The starting design is a 113-residue nanobody that sits against an AlpA family phage regulatory protein from Enterobacterales, mainly through its CDR2 loop. All structures and binding outcomes here come from computation, not from experiment.

Target sequence: MKQQRKPRAKISTPYPTSGNARKRHTADFLGISDATLNRWEKAGKIPKSFELEKGLSVFDAAEIRSWVDAKKAQREGV

Starting nanobody: DVQLVESGGGLVQPGGSLRLSCAASESIANIKLLAWYRQGPGEQRELVAVITKSGFALYADSVKGRFTISRDNAKNMVYLLMSNLRPEDTAVYYCNRDSRGPWGQGTQVTVSS

Structure prediction before any mutation:
Amino acid sequence: MKQQRKPRAKISTPYPTSGNARKRHTADFLGISDATLNRWEKAGKIPKSFELEKGLSVFDAAEIRSWVDAKKAQREGV
Amino acid sequence: DVQLVESGGGLVQPGGSLRLSCAASESIANIKLLAWYRQGPGEQRELVAVITKSGFALYADSVKGRFTISRDNAKNMVYLLMSNLRPEDTAVYYCNRDSRGPWGQGTQVTVSS
Repeated sequence: MKQQRKPRAKISTPYPTSGNARKRHTADFLGISDATLNRWEKAGKIPKSFELEKGLSVFDAAEIRSWVDAKKAQREGV
Repeated sequence: DVQLVESGGGLVQPGGSLRLSCAASESIANIKLLAWYRQGPGEQRELVAVITKSGFALYADSVKGRFTISRDNAKNMVYLLMSNLRPEDTAVYYCNRDSRGPWGQGTQVTVSS
């Protein structure tokens, strides 16, 4: 029987409908790991983050939500 | 509600290129998603490409690397640049913001030798 490590603390605030969101909040919203989000961003599969200041990267939350809607439309368009 | 009118279709040879245009009746600057769909003979309408407000694009696997969707908010235009066209790309192409309609008349693309 394998012991599962405890997950990181969940972000309790809802993902914004607009404005900026940090990487961790975006990964939680998408239901993926930070590593997966990094991979997708590097591969150009998801809208990129931008720096508000050196070392402070954020995503546009409205863009992430629109991207999710586009992915849903793409999957359901069959 | 915004009206979207497609144009730029035509007859091209395999390997050829076309640019489709979609003219909007009002500002598209705040429209979150704009898309091109197509419907071939006897086929269901399918999503070809979608572009977000900031310009991030997604494509159907069948057109990746050959088609480019873009938007020009200043001109209220959406474009689909199609290159290396194949007979399988023959369809009526539609521009829409909602996969459920209403649909315009579309613009016919025919790829034939």

Residues are numbered sequentially along each chain, without an antibody numbering scheme. The nanobody's Leu33, Leu47, Val50 and Leu58 lie along a target helix, while Thr52, Ser54 and Tyr59 hydrogen-bond to it. Phe56 rests between the target's Trp67 and its Gly44–Pro47 loop. Each trial is compared with the reference, the best design so far, beginning with this one.

## Trial 1: positions 54 and 56

What does S54T/F56D do in CDR2?

Prediction: The variant ranks worse. In the reference, Ser54 hydrogen-bonds to the target's Glu63, and Phe56 packs against its Trp67 and neighbouring loop. The variant has no reliable pose. A charged aspartate probably suits this largely nonpolar spot poorly, though threonine may contribute too.

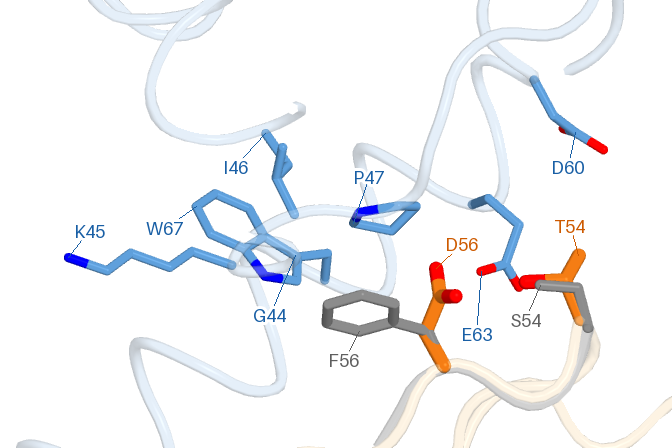
S54T/F56D overlaid on the reference pose near target Pro47, Glu63 and Trp67, with old side chains gray, new ones orange and target residues blue. Only one of the repeated predictions is pictured each time, with dashes for its possible hydrogen bonds; only those that persist from model to model count as bonds in the text.

## Trial 2: positions 56 and 58

How does F56Q/L58W fare in the same loop?

Prediction: Predicted binding is weaker. Glutamine removes the ring beside the target's Trp67, and tryptophan adds bulk where Leu58 meets the target's Ala70 and Lys71. Either could be responsible, and the placement is too uncertain to show new contacts.

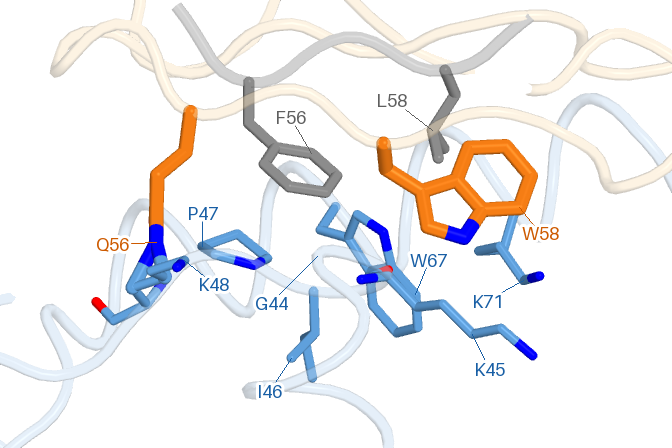
F56Q/L58W with target Pro47, Trp67 and Lys71.

## Trial 3: positions 50 and 58

What follows from V50I/L58D in CDR2?

Prediction: The pair underperforms in silico, without a dependable pose. Both original residues touch the target's Ala70. Aspartate might pair with the target's Lys71, but it sacrifices leucine's nonpolar surface, and isoleucine may crowd the helix.

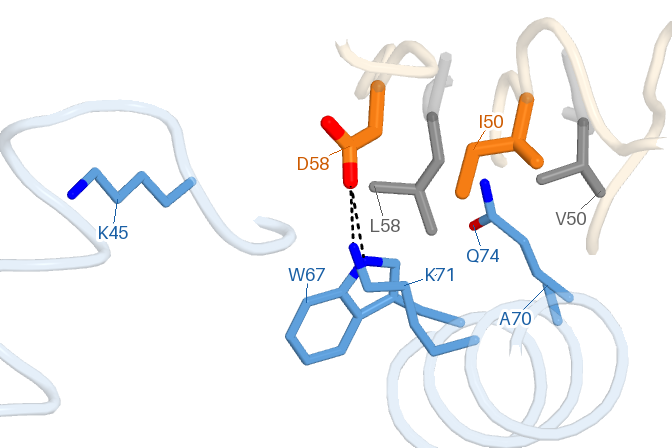
V50I/L58D with target Ala70, Lys71 and Gln74.

## Trial 4: positions 50 and 52

What if the CDR2 edits are V50I/T52R?

Prediction: This variant ranks lower. Thr52 hydrogen-bonds to the target's Glu63, and arginine could in principle form a salt bridge there, but no clear pose emerges. Its length may be awkward, or Ile50 may be at fault.

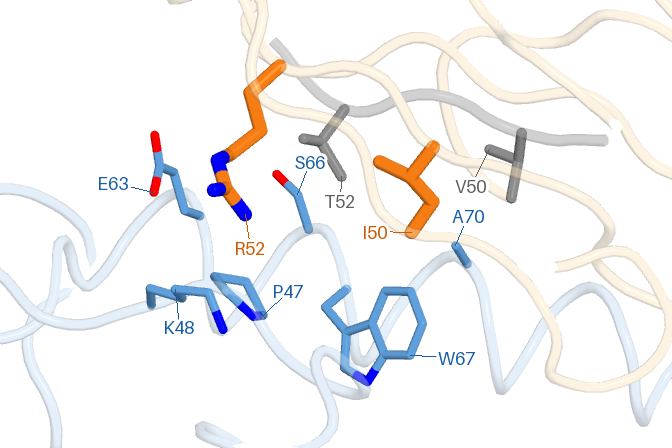
V50I/T52R with target Glu63, Trp67 and Ala70.

## Trial 5: position 33

What is the effect of L33Y in CDR1?

Prediction: The edit is predicted to diminish binding. Leu33 fits against the target's Ser66, Asp69 and Ala70. With tyrosine the pose becomes uncertain, perhaps because a long, rigid ring needs more room.

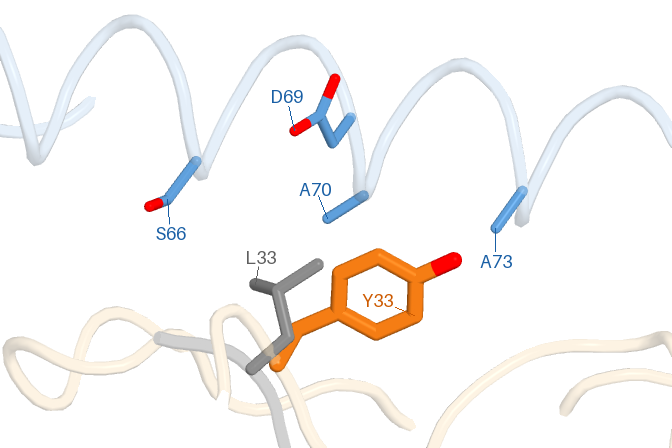
L33Y with target Ser66, Asp69 and Ala70.

## Trial 6: position 56

How does F56L alone compare?

Prediction: It ranks worse, and the nanobody cannot be placed reliably. Leucine is still hydrophobic, which suggests that phenylalanine's broad, flat ring matters for bridging the target's loop and Trp67.

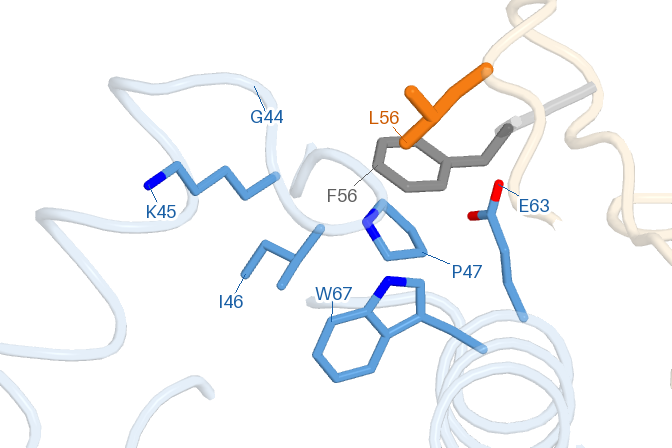
F56L with target Ile46, Pro47 and Trp67.

## Trial 7: positions 54 and 58

What comes of S54T/L58F in CDR2?

Prediction: The variant underperforms in silico. Threonine keeps a hydroxyl that could meet the target's Glu63, and phenylalanine stays nonpolar beside its Ala70. Both add bulk, but without a trustworthy pose the cause remains open.

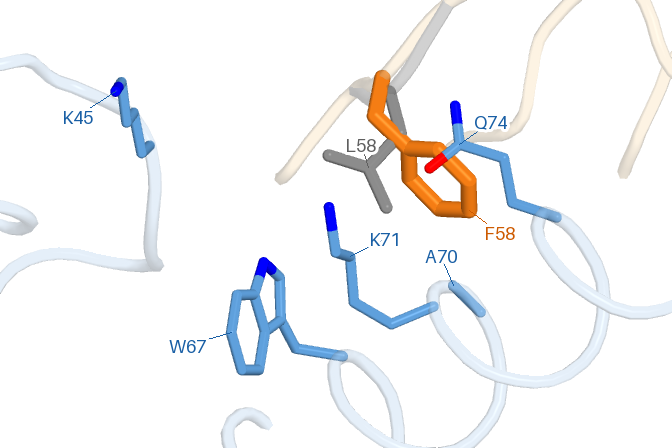
L58F overlaid on the reference pose near target Ala70, Lys71 and Gln74.

## Trial 8: positions 50 and 59

How does CDR2 respond to V50P/Y59K?

Prediction: Predicted binding is weaker, and the pose is unresolved. Val50 touches the target's Ala70, while Tyr59 bonds to the target's Gln74 through its backbone, as lysine also could. Proline may distort the strand, although its effect is not isolated.

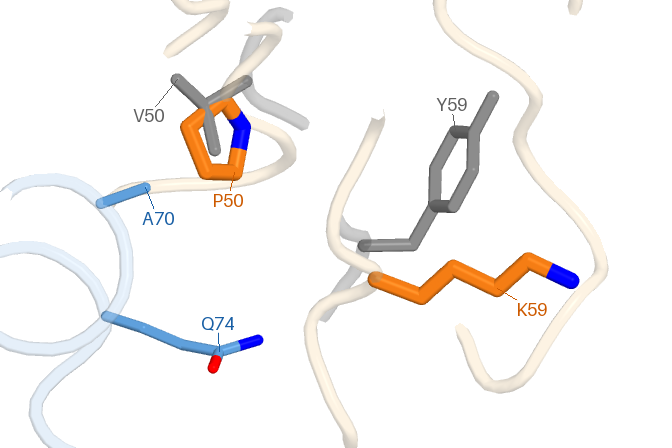
V50P/Y59K with target Ala70 and Gln74.

## Trial 9: position 58

What does L58Y do by itself?

Prediction: It ranks lower. Leucine's packing on the target's Ala70 and Lys71 gives way to an uncertain placement. Together with the tryptophan and phenylalanine variants, this suggests that rings fit poorly here.

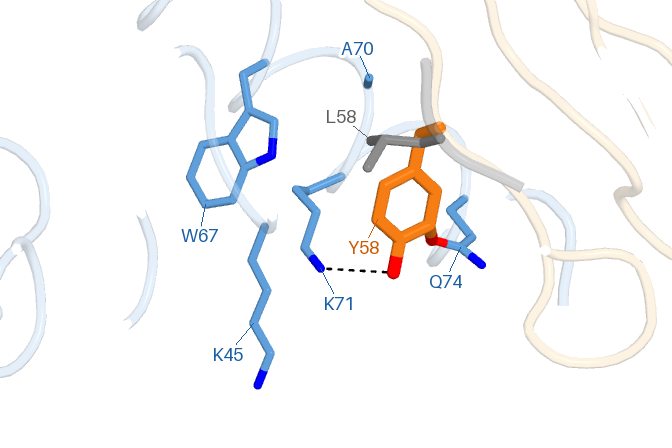
L58Y with target Ala70, Lys71 and Gln74.

## Trial 10: positions 52 and 99

What happens with T52I/S99K, spanning CDR2 and CDR3?

Prediction: The pair ranks far higher and becomes the reference. Ile52 trades threonine's hydrogen bond to the target's Glu63 for packing on its Ser66 and Trp67, while Leu33 slips off Ser66. Ser99 has no lasting contact, but Lys99 forms a salt bridge with the target's Glu76. Nonpolar packing and charge pairing could both contribute.

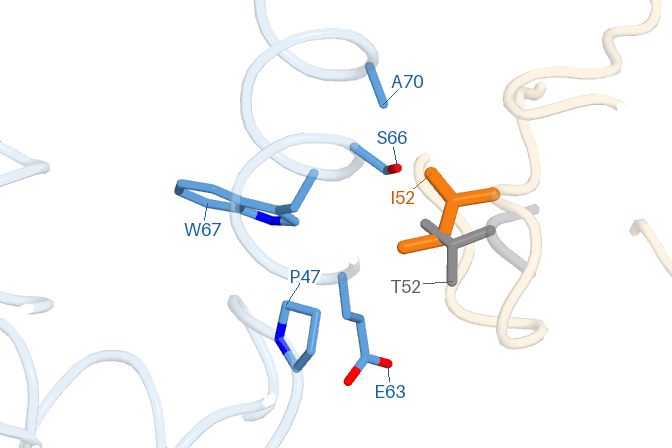
T52I with target Glu63, Ser66 and Trp67.

## Trial 11: positions 32 and 53

How does K32R/K53E, in CDR1 and CDR2, compare?

Prediction: It outperforms the reference in silico and replaces it. Neither original lysine holds a steady contact. Arg32 now packs against and hydrogen-bonds to the target's Ser66, and forms a salt bridge with its Asp69. Glu53 also hydrogen-bonds to Ser66. These polar partners seem to suit the helix, but their shares cannot be separated here.

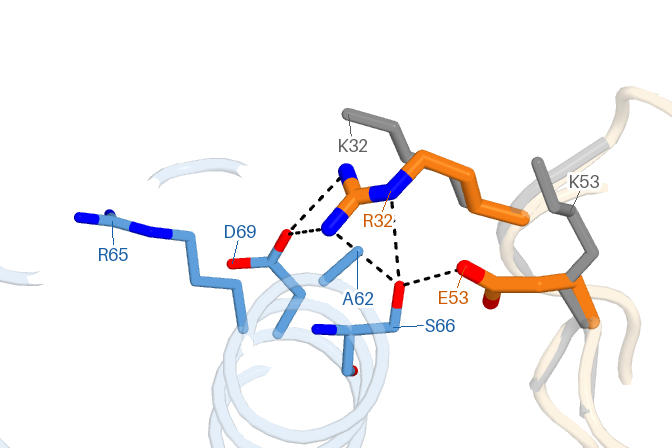
K32R/K53E with target Arg65, Ser66 and Asp69.

## Trial 12: position 52

What does I52K do in CDR2?

Prediction: Predicted binding is far weaker. Ile52 packs on the target's Ser66 and Trp67, whereas the lysine variant finds no reliable pose. As with arginine earlier, a long, charged side chain seems ill suited to this spot, despite the target's nearby Glu63.

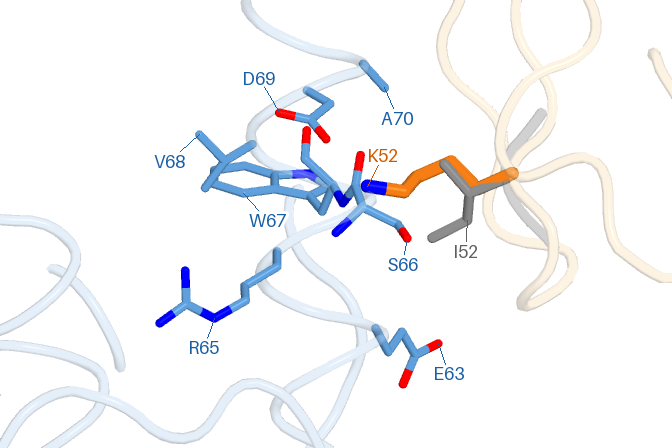
I52K overlaid on the reference pose near target Glu63, Ser66 and Trp67.

## Trial 13: positions 32 and 56

Where does R32N/F56L rank?

Prediction: It ranks far lower. Asn32 only grazes the target's Ser66 and loses the salt bridge to its Asp69. Leu56 keeps the target's Ile46, Pro47 and Trp67 but loses Lys45, while Leu58 gains the target's Gln74. Since F56L also underperforms alone on the starting design, the missing ring probably contributes.

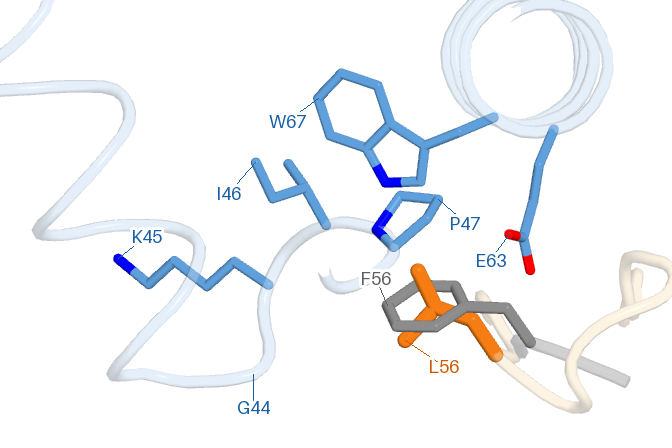
F56L with target Lys45, Ile46, Pro47 and Trp67.

## Trial 14: positions 32 and 58

What is the result of R32K/L58V?

Prediction: The pair is predicted to diminish binding. Lys32 gives up arginine's bonds to the target's Ser66 and Asp69. The shorter Val58 keeps the target's Lys71 but exchanges Ala70 for Gln74. Lys99's salt bridge to the target's Glu76, absent from the current reference, returns but apparently does not compensate.

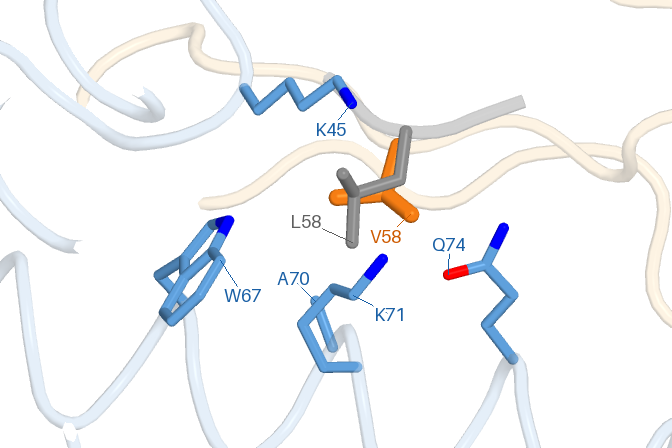
L58V with target Ala70, Lys71 and Gln74.

## Trial 15: position 98

What does D98V do in CDR3?

Prediction: The edit is predicted to boost binding and joins the reference. Asp98 hardly reaches the target's Ala73, whereas Val98 packs against it. Framework Tyr37 gains contact with the target's Val78, and Lys99 again pairs with its Glu76. A nonpolar side chain probably suits alanine better, and removing a negative charge may ease the approach to Glu76.

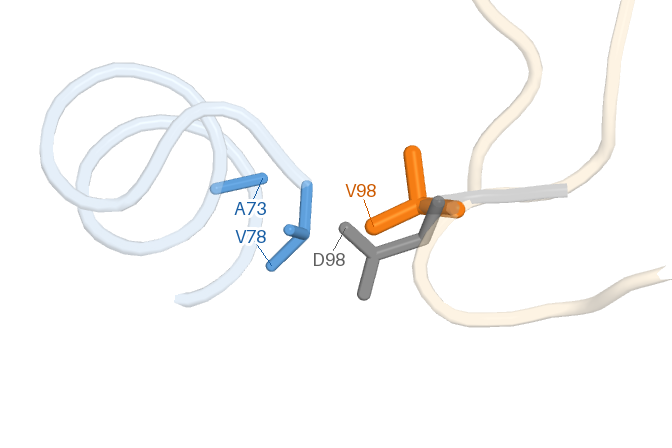
D98V with target Ala73 and Val78.

## Trial 16: positions 32 and 50

How does R32Y/V50L fare?

Prediction: It ranks far worse. Tyr32 packs on the target's Ser66 and Asp69, with a hydrogen bond to Asp69 replacing the salt bridge. Leu50 keeps the target's Ala70 and, along with Leu58, reaches its Gln74. However, Leu33 loses the target's Ser66 and framework Leu47 loses its Ala73. The added bulk may shift the nanobody, though the contacts do not clearly explain so large a drop.

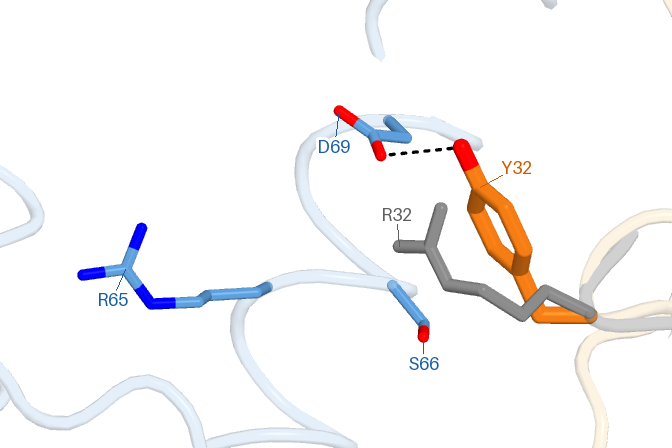
R32Y with target Arg65, Ser66 and Asp69.

## Trial 17: position 32

What does R32K do on its own?

Prediction: It ranks about the same, so the reference keeps Arg32. Lysine merely brushes the target's Ser66 and makes no salt bridge to its Asp69, so arginine's bonds seem to count for little. That points toward K53E in trial 11 and L58V in trial 14 as the influential edits, although those trials lack Val98.

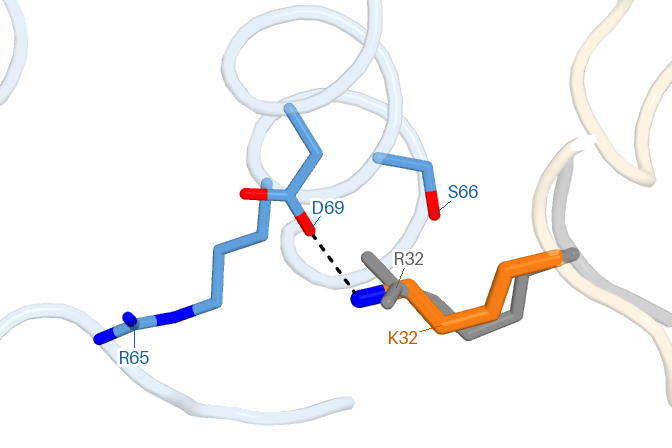
R32K with target Arg65, Ser66 and Asp69.

## The final design

The best design overall comes from trial 15 and carries K32R/T52I/K53E/D98V/S99K. It ranks far higher than the start, and its interface is modelled with confidence.

Final nanobody: DVQLVESGGGLVQPGGSLRLSCAASESIANIRLLAWYRQGPGEQRELVAVIIESGFALYADSVKGRFTISRDNAKNMVYLLMSNLRPEDTAVYYCNRVKRGPWGQGTQVTVSS

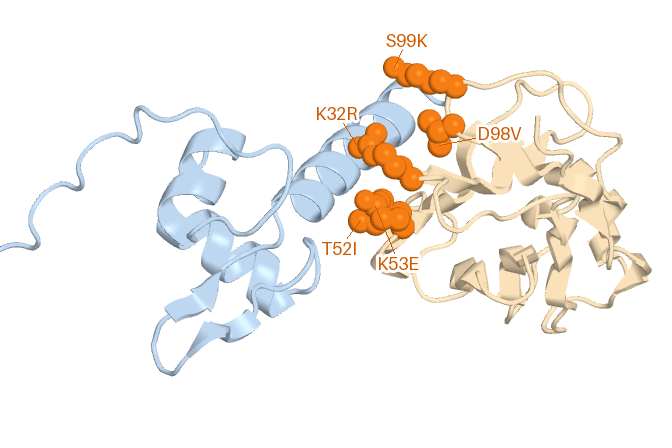
The final complex, with the target pale blue, the nanobody pale orange and side chains that differ from the start as orange spheres.

## What this target wants

The predictions favor a close-fitting nonpolar surface along the target's helix. On the nanobody, that means Phe56 between the target's loop and Trp67, Ile52 beside Trp67, Leu33, Val50 and Leu58 around the target's Ala70, and Val98 with Leu47 on its Ala73.

Around this core, the favored design places Ser54 at the target's Glu63, Glu53 at its Ser66, the Tyr59 backbone at its Gln74 and Lys99 at its Glu76, though these are not tested singly. Arginine and lysine serve about equally at nanobody position 32.

The predictions disfavor long, positively charged side chains at nanobody position 52, loss of the ring at 56, and tyrosine at 33 or 58. Every other replacement tried at 50, 54 or 58 also ranks lower, but always alongside a second edit, so those warnings are less certain.